Designing a nanobody against the Ycf40 protein

The chosen site on the Ycf40 protein of Cyanidioschyzon merolae posed a problem of mixed chemistry. Nonpolar side chains from the strands and a neighbouring helix lay beside loops carrying lysine and arginine. A binder had to cover the greasy surface, accommodate the positive charges and satisfy exposed backbone groups that would otherwise bond to water. Every structure described here, and every gain, loss or lack of effect, was a computational estimate and not a measurement.

The target sequence was: MLVIYINGHLTLFKRVMTLQELLDFLKAPLHLITVELNGKVVPSGQWKSISLKSRDRLEIITFAPGG

The starting nanobody sequence was: QVQLQESGGGLVQAGGSLRLSCAASGSTSSILVTGWYRQAPGKEREFVAGIDSDGGTDYADSVKGRFTISRDNAKNTVYLQMNSLKPEDTAVYYCAVIVPTGPGDYYTEDLIDEYWGQGTQVTVSS

Here is the predicted structure of the unmutated complex.
Amino acid sequence: MLVIYINGHLTLFKRVMTLQELLDFLKAPLHLITVELNGKVVPSGQWKSISLKSRDRLEIITFAPGG
Amino acid sequence: QVQLQESGGGLVQAGGSLRLSCAASGSTSSILVTGWYRQAPGKEREFVAGIDSDGGTDYADSVKGRFTISRDNAKNTVYLQMNSLKPEDTAVYYCAVIVPTGPGDYYTEDLIDEYWGQGTQVTVSS
Repeated sequence: MLVIYINGHLTLFKRVMTLQELLDFLKAPLHLITVELNGKVVPSGQWKSISLKSRDRLEIITFAPGG
Repeated sequence: QVQLQESGGGLVQAGGSLRLSCAASGSTSSILVTGWYRQAPGKEREFVAGIDSDGGTDYADSVKGRFTISRDNAKNTVYLQMNSLKPEDTAVYYCAVIVPTGPGDYYTEDLIDEYWGQGTQVTVSS
């Protein structure tokens, strides 16, 4: 089981996932986001090589159009 | 509804051991995670150890190698074995469970309920 924080909100998954798998599951707009894992920006080229673990903290920052 | 009762706290000398118990009753069959947390005077409550429904465990760095979490499903009880206790382990220890509000493969905060025990005091004298 994966128990993590996404944008400060507790989220639980009944399976382990890579960062890429999580973003695909959430249907995140991959070309419009910056991802921080535990306070560190993760380049998109690394997303499929990072296995998430419990107590990880993700910040998914979406660029707003016109803003 | 889940009710939790902690037990096993007390006064112990440094280097000693205690075993805490968290007995769950009520609608316990869907518990996703059981965790132990502690709060020392003047400090924020902190995570100590957790065990999920698959038996996966996790520990805070400060207790790794000294504390062991385990579960007895027949008794609906989660244990925290605390060895090599230090004065800095002095705190009120709480157990908590996370329960889903419905079926699913993932849960956000609005799809879970948290239930907490009332806490048990652990005091480690030097």

Residues were numbered sequentially along each chain, without an antibody numbering scheme. In the starting model, the binder's third complementarity-determining region (CDR3) formed backbone hydrogen bonds with target Leu10, Leu12 and Lys14 and laid Tyr106 against target Phe13 and Phe25. Binder Leu32 in CDR1 touched target Met1 and Leu12, while Asp58 in CDR2 and Phe47 in the framework met target Arg55. Each round made replacements in the current lead, initially this design, and was compared with it.

In round 1, with p.Tyr107Asp and p.Thr108Val in CDR3, the binder was predicted to bind far worse. Tyr107 had rested on target Leu12 and Lys14 and shared a backbone hydrogen bond with Leu12, whereas Thr108 only grazed target Leu10 and Thr11. The variant could not be placed reliably. Exchanging a ring for a carboxylate beside leucine was a plausible cause, although the two replacements were not separated.

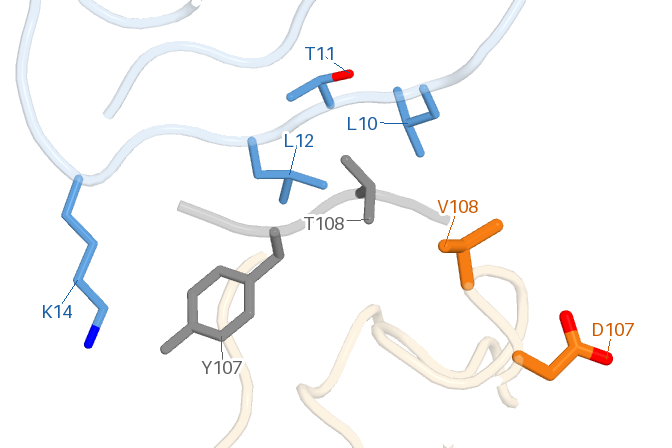
Replacements p.Tyr107Asp and p.Thr108Val, overlaid on the earlier pose near target Leu10, Thr11, Leu12 and Lys14, with old side chains gray, new ones orange and target residues blue. The close-ups each come from a single predicted structure, whose polar contacts are dashed; only those that persist from model to model count as bonds in the text.

Round 2 introduced p.Asp52Tyr in CDR2 and p.Asp113Asn in CDR3, which improved predicted binding. Asp52 had touched only target Met1, but the larger tyrosine also reached Val3 and Ser54. Nearby, binder Asp54 gained packing against Met1 and a hydrogen bond to its backbone. Position 113 made no lasting contact in either form. An aromatic ring probably suited this largely nonpolar patch better than a charge, though the gain belonged to the pair. This variant became the current lead.

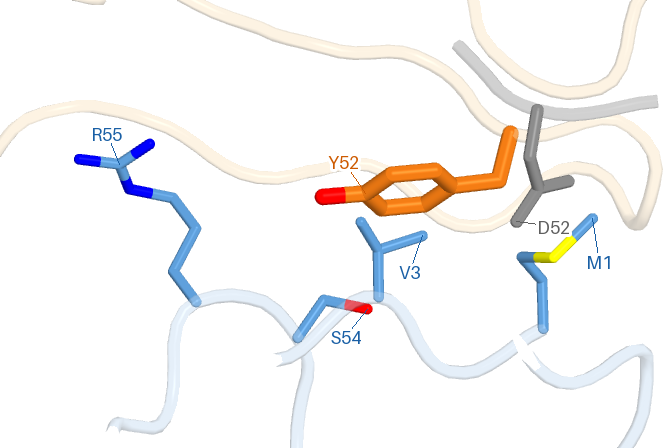
Replacement p.Asp52Tyr with target Met1, Val3, Ser54 and Arg55.

In round 3, the variant carrying p.Gly104Trp and p.Tyr106Asp was predicted to bind far worse than the current lead. Gly104 had only brushed target Lys14, while Tyr106 lay against target Thr11, Phe13 and Phe25. No dependable pose emerged. Aspartate would be a poor partner for the phenylalanines, and tryptophan might have hindered a CDR3 conformation open to glycine.

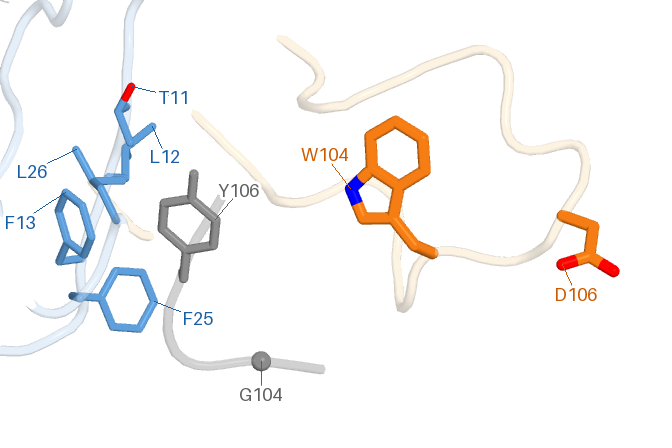
Replacements p.Gly104Trp and p.Tyr106Asp, overlaid on the earlier pose near target Thr11, Phe13 and Phe25.

Round 4 concerned p.Leu32Thr alone, which hurt predicted binding. Threonine still touched target Met1 and Leu12, but binder Ile112 lost its packing against Leu12. The shorter, more polar side chain may have supported this hydrophobic cluster less well.

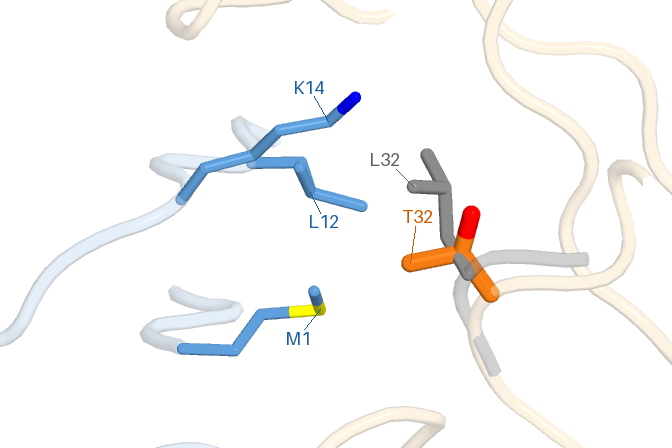
Replacement p.Leu32Thr with target Met1, Leu12 and Lys14.

With p.Gly104Tyr and p.Asp105Ile in round 5, the modelled complex seemed far more loosely bound. Tyr104, like the glycine, scarcely reached target Lys14. Ile105 packed against target Phe25 but lacked the backbone hydrogen bond that Asp105 had made with Lys14. Binder Tyr107 gained a hydrogen bond to that lysine, yet the new contacts apparently did not compensate for an altered CDR3 arrangement.

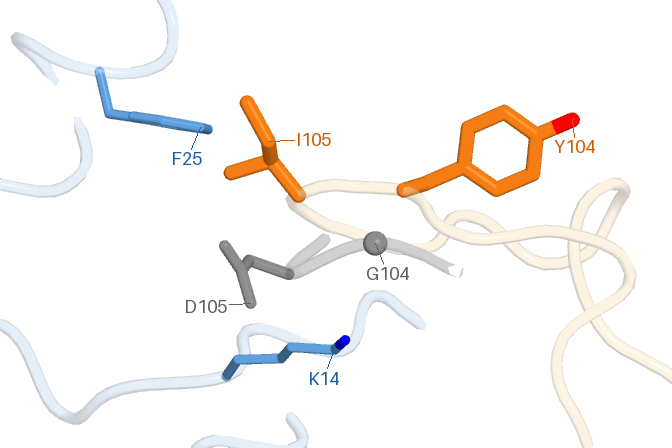
Replacements p.Gly104Tyr and p.Asp105Ile with target Lys14 and Phe25.

In round 6, with p.Ser53Leu and p.Asp58Leu in CDR2, the binder was expected to bind far worse. Ser53 had been marginally in contact with target Met1, and Asp58 had packed against target Arg55 and formed a salt bridge with it. The variant's position on the target was uncertain. Leucine offered neither charge nor hydrogen bonding to this polar corner, although added bulk at position 53 could also have contributed.

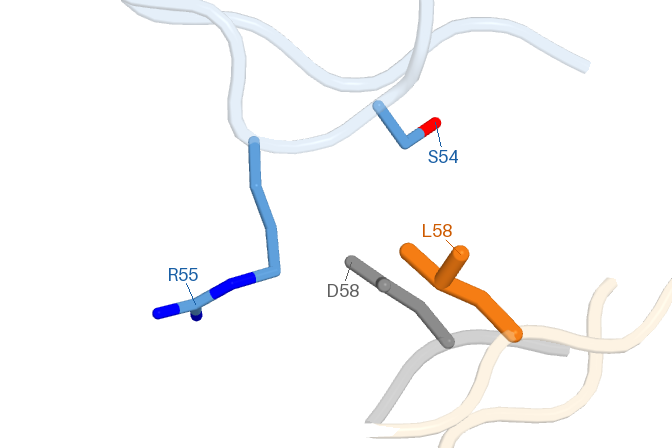
Replacement p.Asp58Leu with target Ser54 and Arg55.

Round 7 combined p.Leu32Met with p.Glu109Ser, which greatly weakened predicted binding. Leu32 had covered target Met1 and Leu12, while Glu109 in CDR3 had lain along target His9 and Leu10 and hydrogen-bonded to the Leu10 backbone. No credible pose was obtained. Serine may have been too short to preserve these strand contacts, but the methionine could not be excluded as a cause.

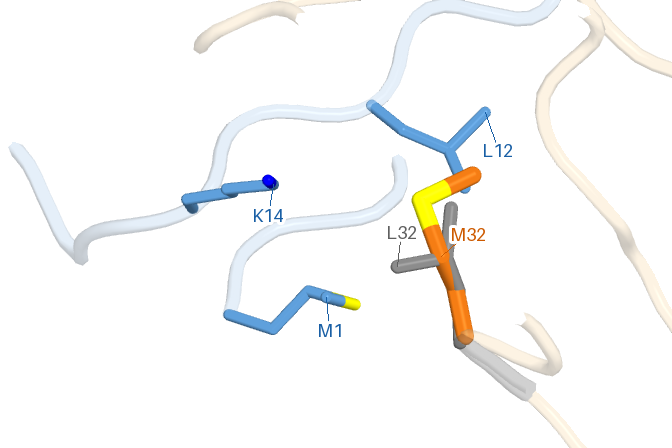
Replacement p.Leu32Met with target Met1, Leu12 and Lys14.

According to the prediction for round 8, the p.Asp58Glu and p.Tyr107Ala variant bound far worse than the current lead. It had no reliable pose to inspect. Glutamate retained the charge that had paired with target Arg55, albeit on a longer side chain, whereas alanine removed the ring covering target Leu12 and Lys14. The lost ring seemed the likelier explanation.

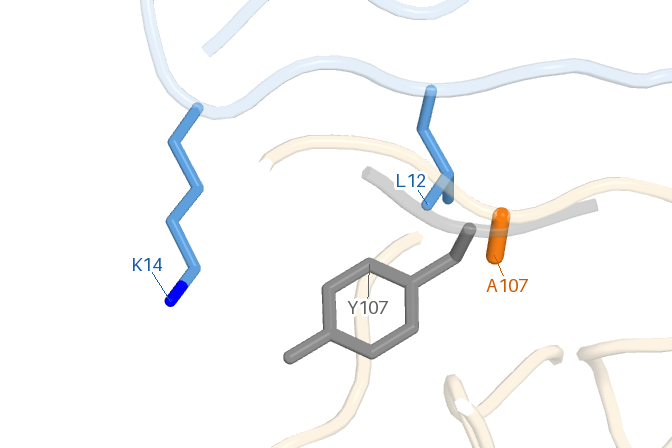
Replacement p.Tyr107Ala with target Leu12 and Lys14.

Round 9 turned to p.Asp54Glu and p.Tyr107Ser, which hurt predicted binding severely. Again the binder could not be positioned with confidence. Lengthening Asp54 might have disturbed its hydrogen bond to the backbone of target Met1. Serine was also another small substitute for Tyr107, and the recurring result suggested that target Leu12 and Lys14 needed a broad side chain over them.

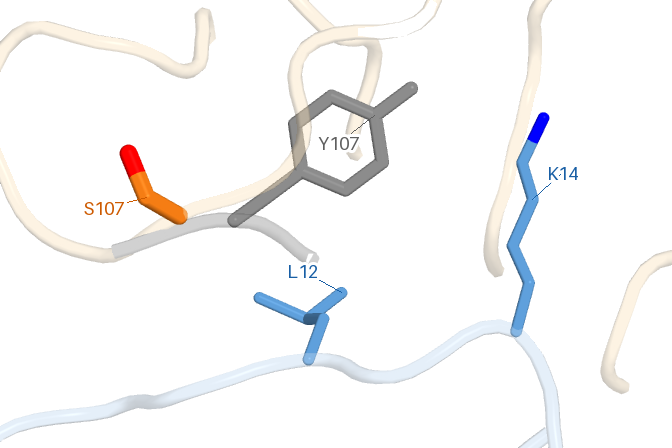
Replacement p.Tyr107Ser, overlaid on the earlier pose near target Leu12 and Lys14.

With p.Leu32Met and p.Asp54Ser in round 10, the modelled complex seemed more loosely bound. Methionine kept contact with target Met1 but lost Leu12, and the new serine only skimmed Met1, without the backbone hydrogen bond. Binder Tyr52 gained a hydrogen bond to target Ser54, and binder Tyr106 reached target Leu26, but these did not offset the losses. That Met32 allowed a pose here cast more suspicion on p.Glu109Ser in round 7.

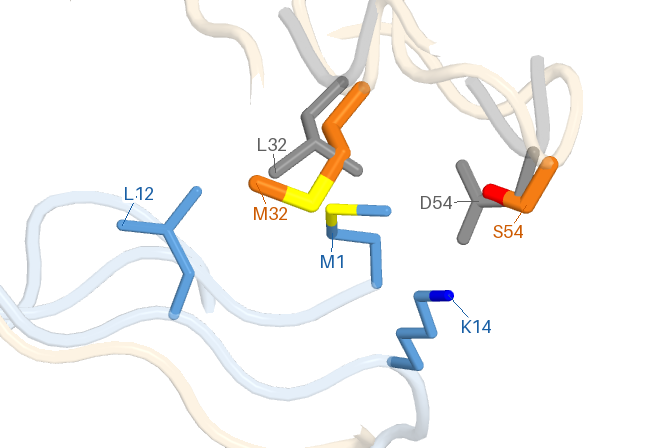
Replacements p.Leu32Met and p.Asp54Ser with target Met1, Leu12 and Lys14.

In round 11, with p.Tyr52Phe and p.Asp54Ser, the binder was predicted to bind far worse. Both original residues had engaged target Met1, with Tyr52 extending to target Val3 and Ser54, and their replacement left the pose unresolved. Since the same serine had permitted a pose in round 10, the tyrosine hydroxyl might have mattered, although the backgrounds differed.

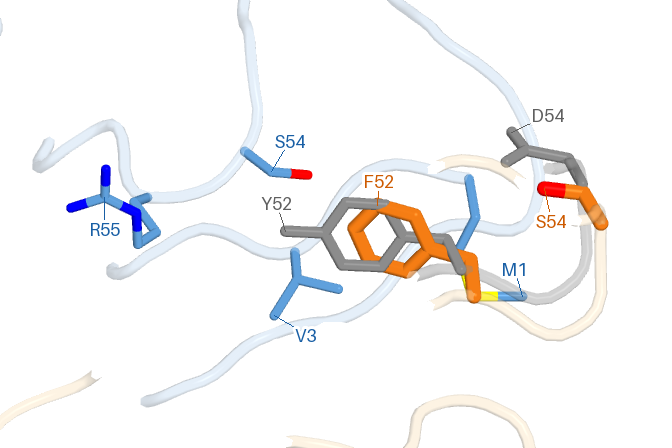
Replacements p.Tyr52Phe and p.Asp54Ser with target Met1, Val3, Ser54 and Arg55.

Round 12 introduced p.Leu32Phe and p.Tyr106Trp, which weakened predicted binding. Phe32 added target Val3 and Phe13 to the existing Met1 and Leu12 contacts, and Trp106 retained the tyrosine's partners, target Thr11, Phe13 and Phe25. The contacts did not explain the decline, and touching more of the target was evidently no guarantee of a better fit.

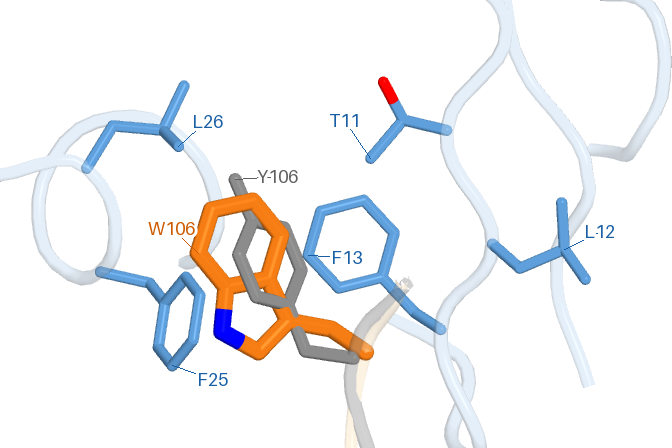
Replacement p.Tyr106Trp with target Thr11, Phe13 and Phe25.

In round 13, the p.Leu32Thr and p.Tyr106Arg variant was predicted to bind far worse than the current lead. No trustworthy pose was found. Threonine alone had caused a smaller decline and preserved a pose, so the further loss pointed to arginine. Like aspartate earlier, it put a charge where an aromatic ring had met target Phe13 and Phe25.

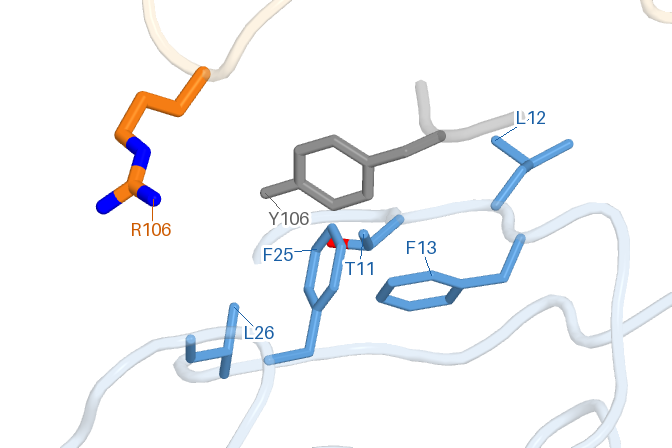
Replacement p.Tyr106Arg, overlaid on the earlier pose near target Thr11, Phe13 and Phe25.

Round 14 concerned p.Tyr52Phe with p.Asp54Leu, a pairing that greatly hurt predicted binding. The variant's placement was again unreliable. It lacked both the hydroxyl of Tyr52 and the carboxylate of Asp54, suggesting that the surface around target Met1 and Ser54 called for polar groups as well as nonpolar cover.

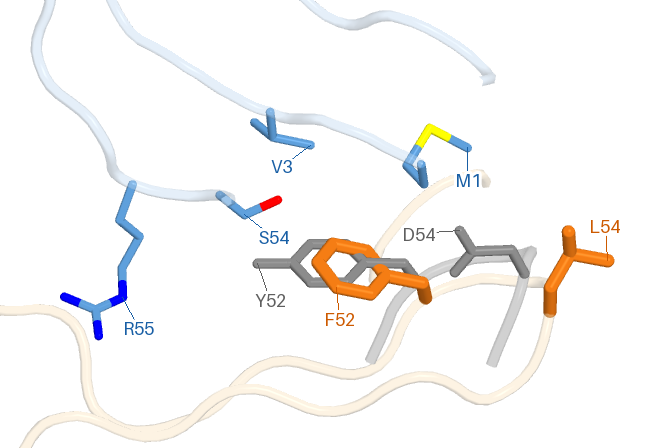
Replacements p.Tyr52Phe and p.Asp54Leu with target Met1, Val3, Ser54 and Arg55.

With p.Asp58Asn and p.Tyr107Trp in round 15, the modelled complex seemed more tightly bound. Asn58 gave up the salt bridge and packing with target Arg55 and instead hydrogen-bonded to the backbone of target Ser54, so the charge pair was dispensable in this combination. Trp107 kept the backbone bond to target Leu12 and the packing on Leu12 and Lys14, and binder Asp105 now also packed against Lys14. The broader ring may have covered the leucine and the lysine's hydrocarbon stem better, but neither replacement was tested alone. Both were carried into the current lead.

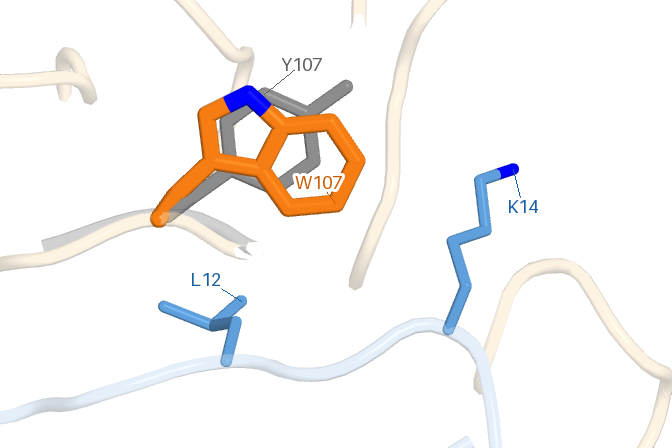
Replacement p.Tyr107Trp with target Leu12 and Lys14.

In round 16, with p.Pro100Ala and p.Leu111Glu in CDR3, the binder was expected to bind worse. Neither position held a persistent target contact before or after, but binder Asp105 lost its packing against target Lys14. An indirect effect on loop shape was plausible, since proline restricts the backbone and leucine can support a loop through internal packing.

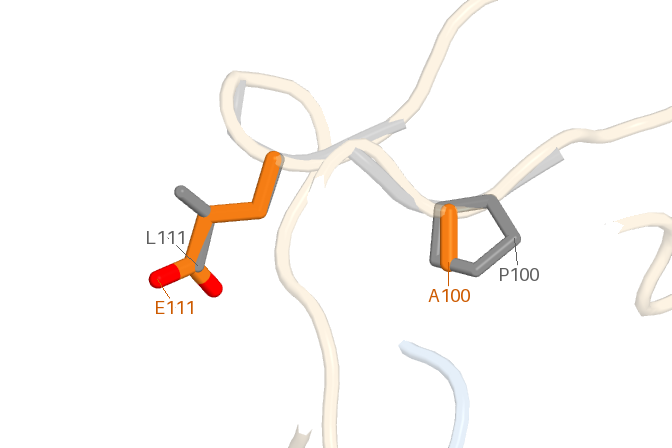
Replacements p.Pro100Ala and p.Leu111Glu, with no target residue close enough to be drawn.

Round 17 introduced p.Gly102Arg alone, which improved predicted binding. Neither glycine nor arginine at this CDR3 position made a sustained contact with the target, so the contacts offered no explanation. Replacing glycine might have reduced the loop's flexibility, but this remained conjecture. The replacement was retained in the current lead.

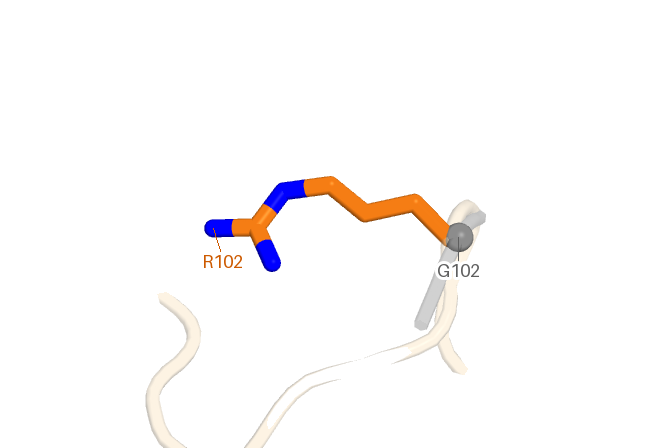
Replacement p.Gly102Arg, with no target residue close enough to be drawn.

According to the prediction for round 18, the p.Asp105Gly variant bound far worse than the current lead. Asp105 had packed against target Lys14 and shared a backbone hydrogen bond with it, and the variant had no convincing pose. Glycine could in principle make that bond, but so could isoleucine, which had lost it in round 5. The aspartate side chain therefore probably helped to position the backbone beside the lysine.

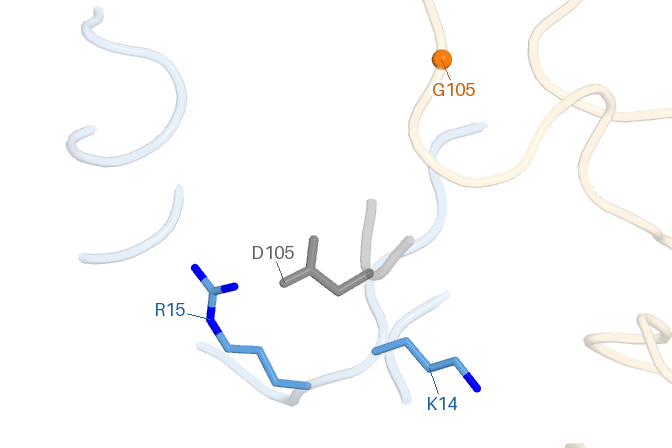
Replacement p.Asp105Gly, overlaid on the earlier pose near target Lys14 and Arg15.

The best design overall was that of round 17, carrying p.Asp52Tyr, p.Asp58Asn, p.Gly102Arg, p.Tyr107Trp and p.Asp113Asn. It was predicted to bind far better than the starting nanobody, and its interface was modelled with confidence.

Its sequence was: QVQLQESGGGLVQAGGSLRLSCAASGSTSSILVTGWYRQAPGKEREFVAGIYSDGGTNYADSVKGRFTISRDNAKNTVYLQMNSLKPEDTAVYYCAVIVPTRPGDYWTEDLINEYWGQGTQVTVSS

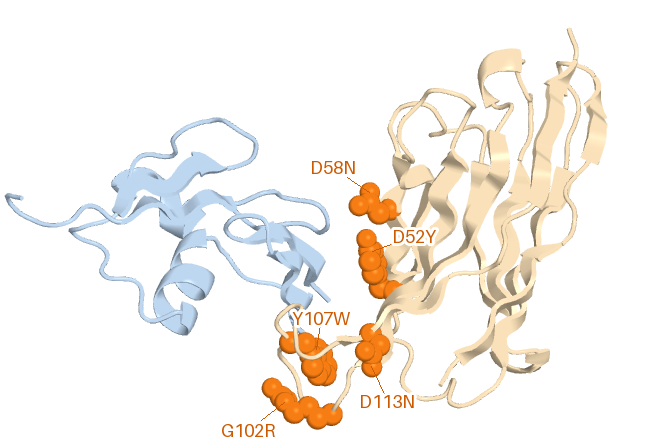
The whole final complex, with the target pale blue, the binder pale orange and the side chains that differ from the start as orange spheres.

Taken together, the predictions favored a CDR3 that hydrogen-bonded along the backbone of target Leu10, Leu12 and Lys14, with Asp105 beside Lys14 and Glu109 against His9 and Leu10. They favored aromatic cover from binder Tyr106 over target Phe13 and Phe25, and from a large ring at binder position 107, best represented by tryptophan, over target Leu12 and Lys14. Around target Met1, the preferred binder residues were a medium-sized hydrophobe, Leu32, a hydroxyl-bearing ring, Tyr52, and a short polar acid, Asp54. Neutral Asn58 served near target Ser54, Phe47 remained against target Arg55, and Arg102 helped without direct contact. Although most of the evidence came from paired replacements, the predictions argued against small side chains at binder position 107, charges at 106, removal of Asp105, loss of polar groups in CDR2 and added bulk merely to gain contacts.